# Reshaping a helical minibinder against a Thalassovita DUF4166 protein

A lone tryptophan stands out among the leucines, prolines and phenylalanines of this site on the DUF4166 domain-containing protein from Thalassovita. The starting design was a 64-residue minibinder that met the site with two helices. Every structure, gain and loss described here was computed rather than measured.

Target sequence: MDPFGQAIAAQDLIVADVVRRFHDVADTAQYRGTATVERGRGWLVQLILRLAGFPPDQTDAPVMLTLTRTDTGACWQRDFDGHLTTSFLCYDPDSHAIVERLGPFKVTMGIHAAAGRLHVAVIGMRLGPLKLPRLFWPRSDSVEQAGADGRFQFDIAADLPLLGRLIRYHGSVAVAGDDASLSL

Starting binder: SEAAMIRRIGEFLVLLELMLPEHERIVRERGLEDDPEAREMLEINRRFIAEVRRVYEERRRRAQ

Modelled complex:
Amino acid sequence: MDPFGQAIAAQDLIVADVVRRFHDVADTAQYRGTATVERGRGWLVQLILRLAGFPPDQTDAPVMLTLTRTDTGACWQRDFDGHLTTSFLCYDPDSHAIVERLGPFKVTMGIHAAAGRLHVAVIGMRLGPLKLPRLFWPRSDSVEQAGADGRFQFDIAADLPLLGRLIRYHGSVAVAGDDASLSL
Amino acid sequence: SEAAMIRRIGEFLVLLELMLPEHERIVRERGLEDDPEAREMLEINRRFIAEVRRVYEERRRRAQ
């Protein structure tokens, strides 16, 4: 299990099977599919996204996710049409929170489930020794669910209180190497 | 590394310093200059920038 899987299990959350399996990686798994990335408007938002290393705009374009379990949690590599990002996740058993190291930031997240969907929210943020006040936390309404086709579907959006929408990305992926559905 | 962390804090400080005038402009454009909640948020912003600057300069000095 990755850190999200550990939090799901510890809280006895009920999520769709495809969501549970996505977070139940034994060693390494790859998911492939498509995603749309919509960057927020404004020069300052664009500067933030550039400095934080977020992918550029794309519409229904290829995505590959490489999920690797590590000694301390998990490593997620996201490939948005050739734009690579890497993050590291760990699980805090005392708070049932997930901590993601993304670029220079550590983002603390809480989860809950509703109607088989996994909801993820930011509940803290740090830059090294600096604890950011809530004024600078991304407001996140991130959802993971089963798509109508049984694929893993995600919709991740982040807003800043001062600047509005930073980014939204949503898409659908399935385990790479499943060729049972391929046509000749 | 400590050097990489110092650089990241410095970049963040620049970003915060760019965001503050934008925050002040938004408050003015919305007519919220006398709103107690808006004033409190500006004060939180200014205090945090001062804290980040202090931490940045302290770490730089120790690393020299």

## 1. L15I

The L15I variant ranked lower than the starting design. Leu15, on the binder's first helix, had rested against target Leu47 and Ile48, whereas isoleucine traded Leu47 for Leu51. Binder Met5 also reached target Pro104. Both side chains are hydrophobic, so branching close to the backbone may have been the poorer fit.

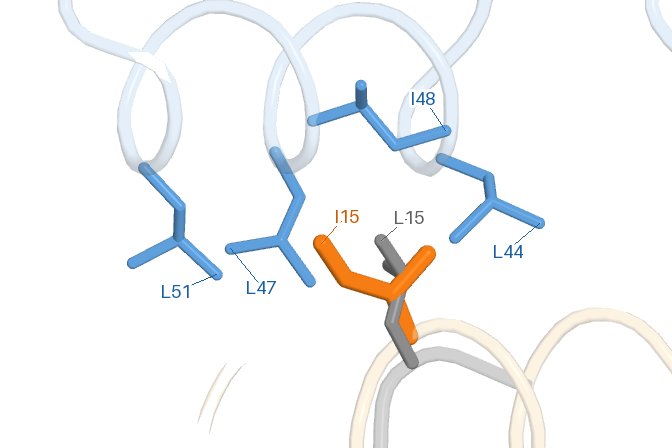
L15I, with the old side chain in gray, the new one in orange and target Leu44, Leu47, Ile48 and Leu51 in blue. Only one of the repeated predictions is pictured each time, with dashes for its possible hydrogen bonds; the discussion ignores those that don't recur across predictions.

## 2. F48M

F48M was predicted to be strongly deleterious. On the second helix, binder Phe48 had covered target Leu132, Pro133 and Phe136, and with methionine the binder could not be placed reliably. A flexible chain probably could not replace the broad face of the ring.

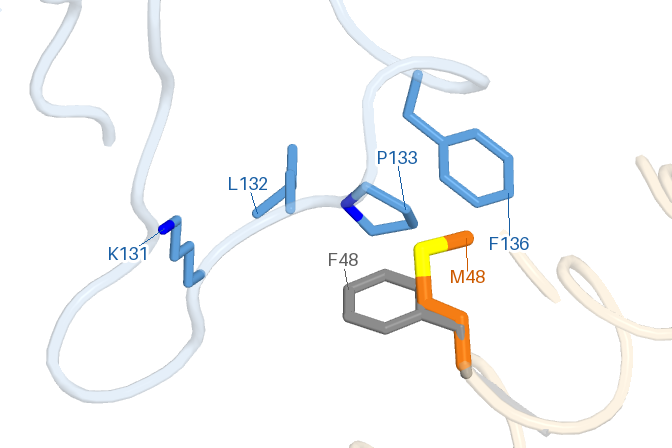
F48M laid onto the parent's pose, near target Leu132, Pro133 and Phe136.

## 3. F12L/R59Q

Predicted affinity fell with F12L/R59Q. Phe12 on the binder's first helix had touched target Phe105, Leu127 and Leu132, of which leucine kept only Leu127. On the second helix, Gln59 lost the contact arginine had made with target Pro129.

Elsewhere, binder Glu22 gained target Leu44, binder Met19 lost target Leu163, and binder Met41 replaced Asn45 against target Leu135. Either swap could have caused the decline, since both thinned the packing.

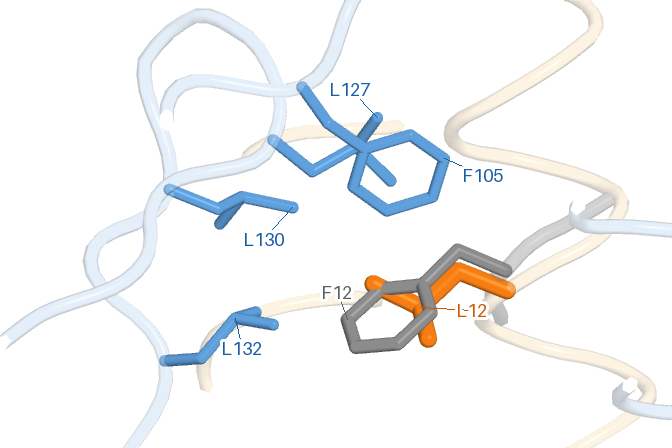
The F12L swap beside target Phe105, Leu127, Leu130 and Leu132.

## 4. L15F/F48I

L15F/F48I ranked far lower. It put a bulky ring where binder Leu15 had met target Leu47 and Ile48, and removed the ring facing target Leu132, Pro133 and Phe136. No dependable binding arrangement emerged. The result resembled F48M, although the two swaps' effects could not be separated.

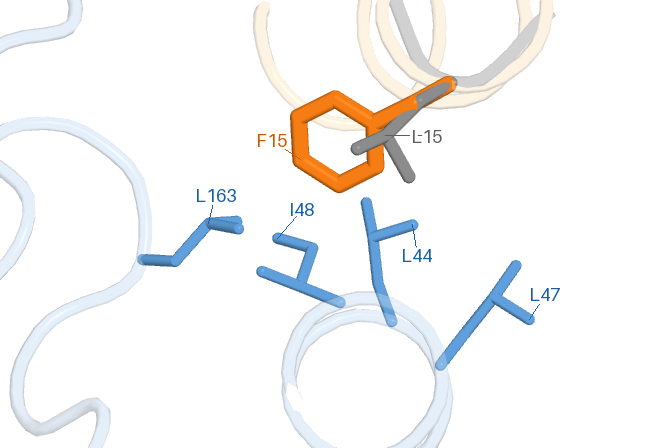
L15F superimposed on the parent's pose, with target Leu44, Leu47, Ile48 and Leu163.

## 5. F48R

With F48R, the binder was predicted to bind much worse, and its position became uncertain. Target Leu132, Pro133 and Phe136 had given phenylalanine a nonpolar seat, which presumably offered little compensation for burying arginine's charge.

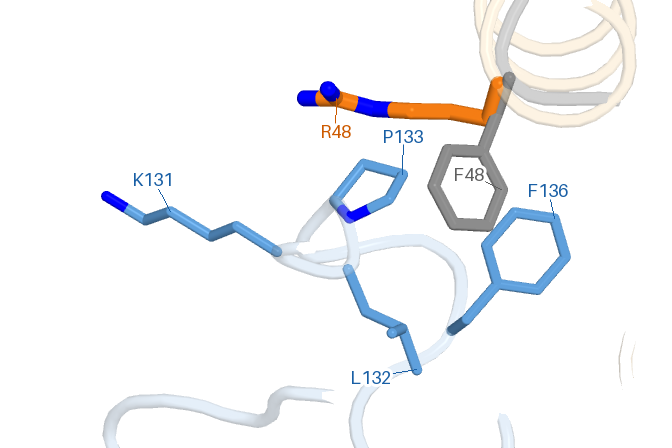
F48R overlaid on the parent's pose, facing target Lys131, Leu132, Pro133 and Phe136.

## 6. E22D

E22D was predicted to destabilize the complex severely. Glu22 on the binder's first helix had only grazed target Leu163, so its contacts did not explain why aspartate left no trustworthy model. Aspartate's weaker preference for helices may have contributed.

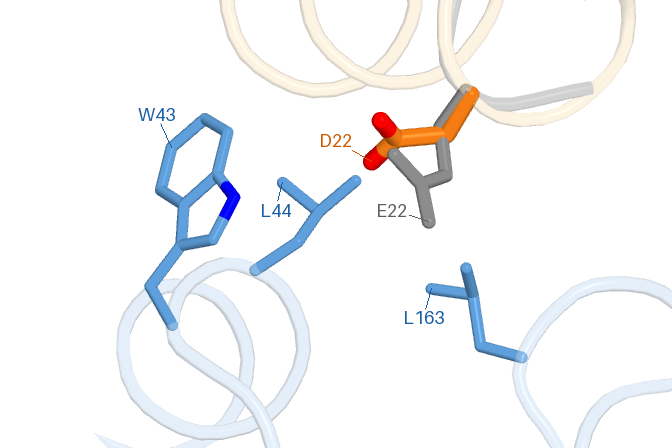
E22D placed on the parent's pose, near target Trp43, Leu44 and Leu163.

## 7. M19K

Predicted affinity fell sharply with M19K. Binder Met19 had extended from the first helix among target Leu44, Phe136 and Leu163, while the lysine variant found no convincing placement. Lysine has a similar reach, but its charged tip probably suited this oily pocket poorly.

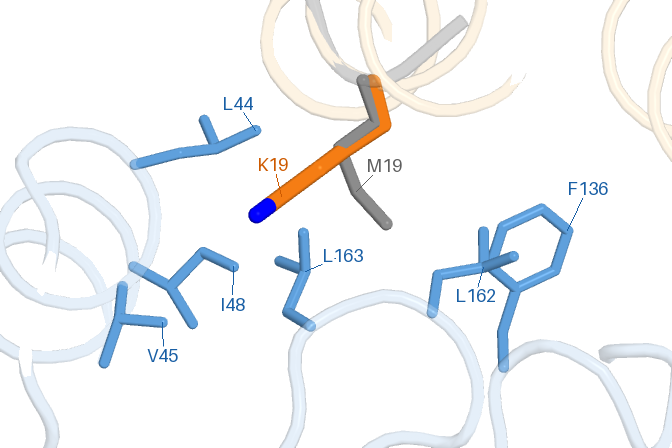
M19K laid onto the parent's pose, among target Leu44, Ile48, Phe136 and Leu163.

## 8. F12Y/H23N

F12Y/H23N ranked higher and became the parent sequence. Binder Tyr12 kept phenylalanine's contacts with target Phe105, Leu127 and Leu132. Farther along the first helix, the smaller Asn23 retained histidine's contact with target Leu162 but gave up Leu135.

Binder Ile9, Glu22 and Ile26 gained target Pro129, Leu44 and Leu163, respectively, while binder Asn45 lost target Leu135. This suggested that the first helix had settled differently, though this variant alone could not show which swap helped.

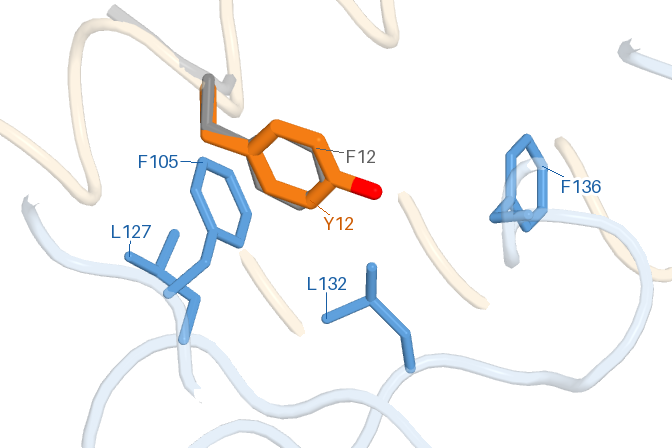
The F12Y swap against target Phe105, Leu127, Leu132 and Phe136.

## 9. L42Y

On the new parent, L42Y was predicted to be highly deleterious. Leu42 on the binder's second helix had merely brushed target Leu162, yet tyrosine left the binding mode unresolved. The contacts gave no clear cause, although the larger ring might have disturbed the binder's own packing.

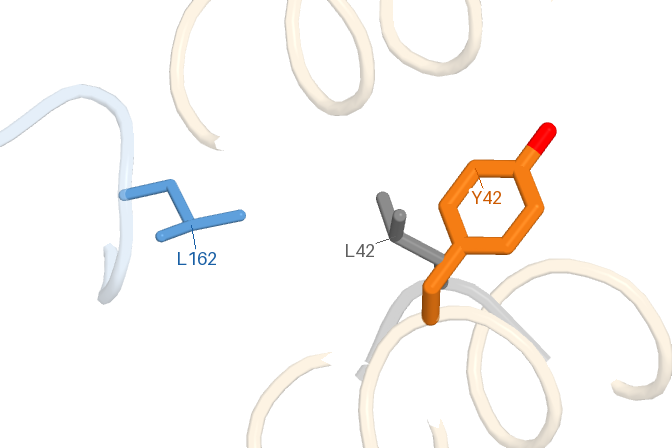
L42Y superimposed on the parent's pose, next to target Leu162.

## 10. E22K

The E22K variant ranked far below the parent sequence. Binder Glu22 now lay against target Leu44, and no reliable complex was obtained with lysine. Since aspartate had also fared badly, glutamate's length and charge may both have mattered, though a leucine contact could not explain a charge preference.

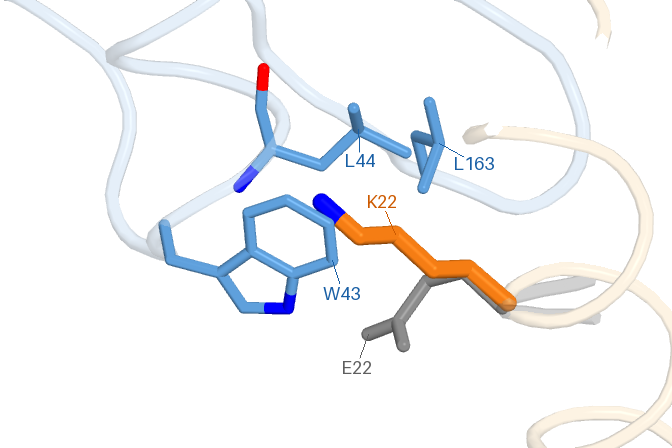
E22K overlaid on the parent's pose, alongside target Trp43, Leu44 and Leu163.

## 11. Y12F

Predicted affinity rose with Y12F, and this reversion was carried forward. Both rings touched target Phe105, Leu127 and Leu132, so tyrosine's hydroxyl was plausibly a burden in nonpolar surroundings. The parent sequence now differed from the start only by H23N, which identified that swap as the helpful half of the earlier pair.

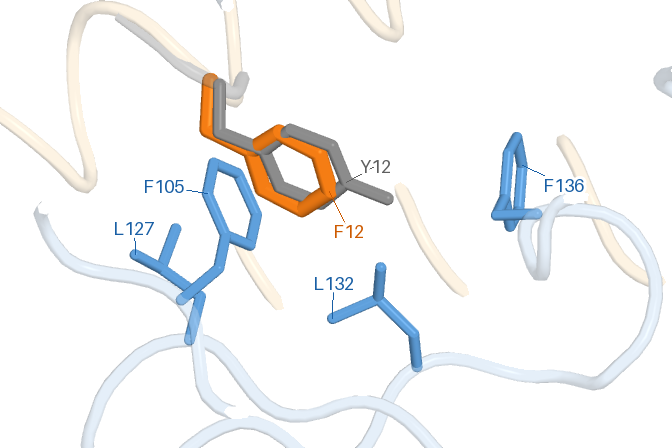
Y12F with target Phe105, Leu127, Leu132 and Phe136.

## 12. V52W

V52W was predicted to bind far worse. Valine on the binder's second helix had touched target Leu130, and tryptophan reached Leu127 and Leu132 as well. Those leucines already met binder Phe12, so the added bulk may have crowded an occupied space.

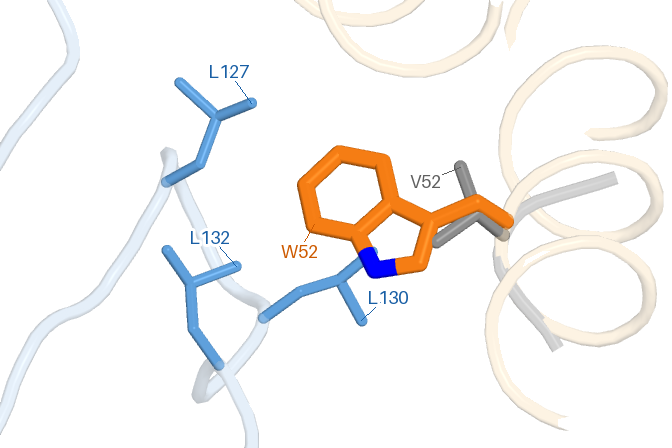
V52W beside target Leu127, Leu130 and Leu132.

## 13. M5Q

M5Q was predicted to destabilize the complex markedly. Near the start of the first helix, binder Met5 had lain over target Gly128, whereas glutamine made no lasting contact. Binder Ile9 also lost target Pro129 and Leu130, and binder Arg59 lost Pro129. Methionine's nonpolar chain may have helped hold this end against the target loop.

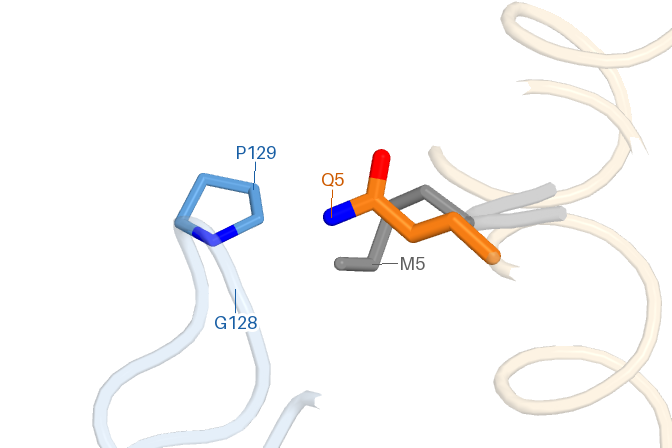
M5Q near target Gly128 and Pro129.

## 14. N45H

N45H was predicted to be beneficial and joined the parent sequence. By this stage, Asn45 on the binder's second helix touched target Phe136. Histidine kept that contact and added target Leu135, which binder Ile44 released. Its ring probably offered a broader packing surface while remaining polar enough for partial exposure.

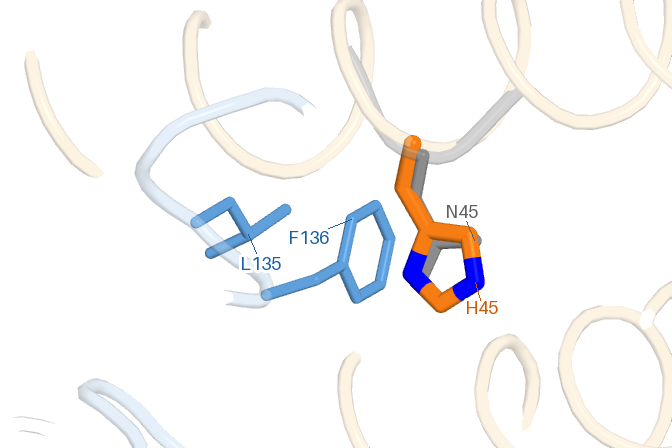
N45H against target Leu135 and Phe136.

## 15. F48L

F48L ranked much lower. Leucine kept target Pro133 and Phe136 but lost Leu132. The first helix's contacts shifted too: binder Met5 and Ile9 left the target's Gly128 to Leu130 stretch for Pro104, and binder Glu11 met target Leu51. As with methionine, hydrophobicity without the ring seemed insufficient.

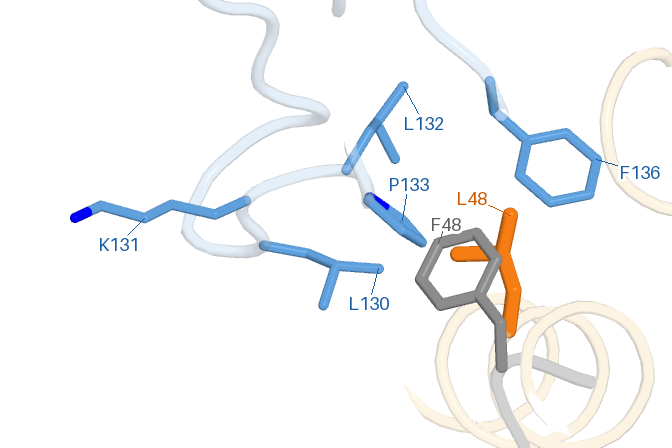
F48L with target Leu130, Leu132, Pro133 and Phe136.

## The best design and what the target wants

The best design carried H23N/N45H and ranked far higher than the start, with a confidently modelled interface.

Final binder: SEAAMIRRIGEFLVLLELMLPENERIVRERGLEDDPEAREMLEIHRRFIAEVRRVYEERRRRAQ

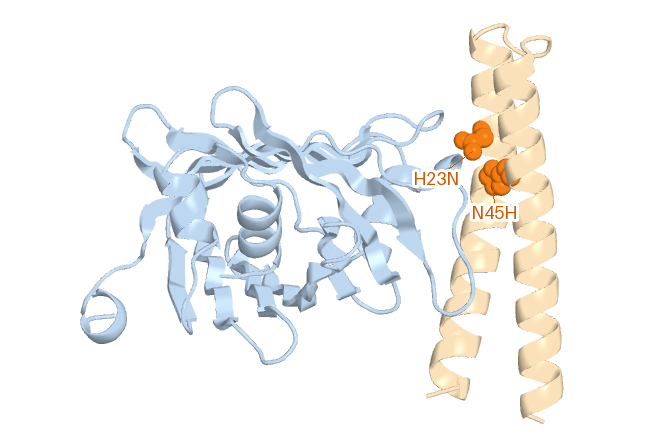
The final complex, with the target in pale blue, the binder in pale orange and the H23N and N45H side chains as orange spheres.

The predictions favored a hydrophobic face built around two binder phenylalanines: Phe12 against target Phe105, Leu127 and Leu132, and Phe48 against target Leu132, Pro133 and Phe136. Nonpolar binder side chains supported them, with Met5 on target Gly128, Leu15 on target Ile48 and Leu51, Met19 among target Leu44, Ile48 and Phe136, and a compact Val52 on target Leu130.

Around that core, they favored asparagine at binder position 23 beside target Leu162, histidine at 45 over target Leu135 and Phe136, and keeping binder Glu22 and Leu42. They disfavored losing the ring at 48, positive charge at 19 or 48, added polarity at 5 or 12, and large aromatics at 42 or 52.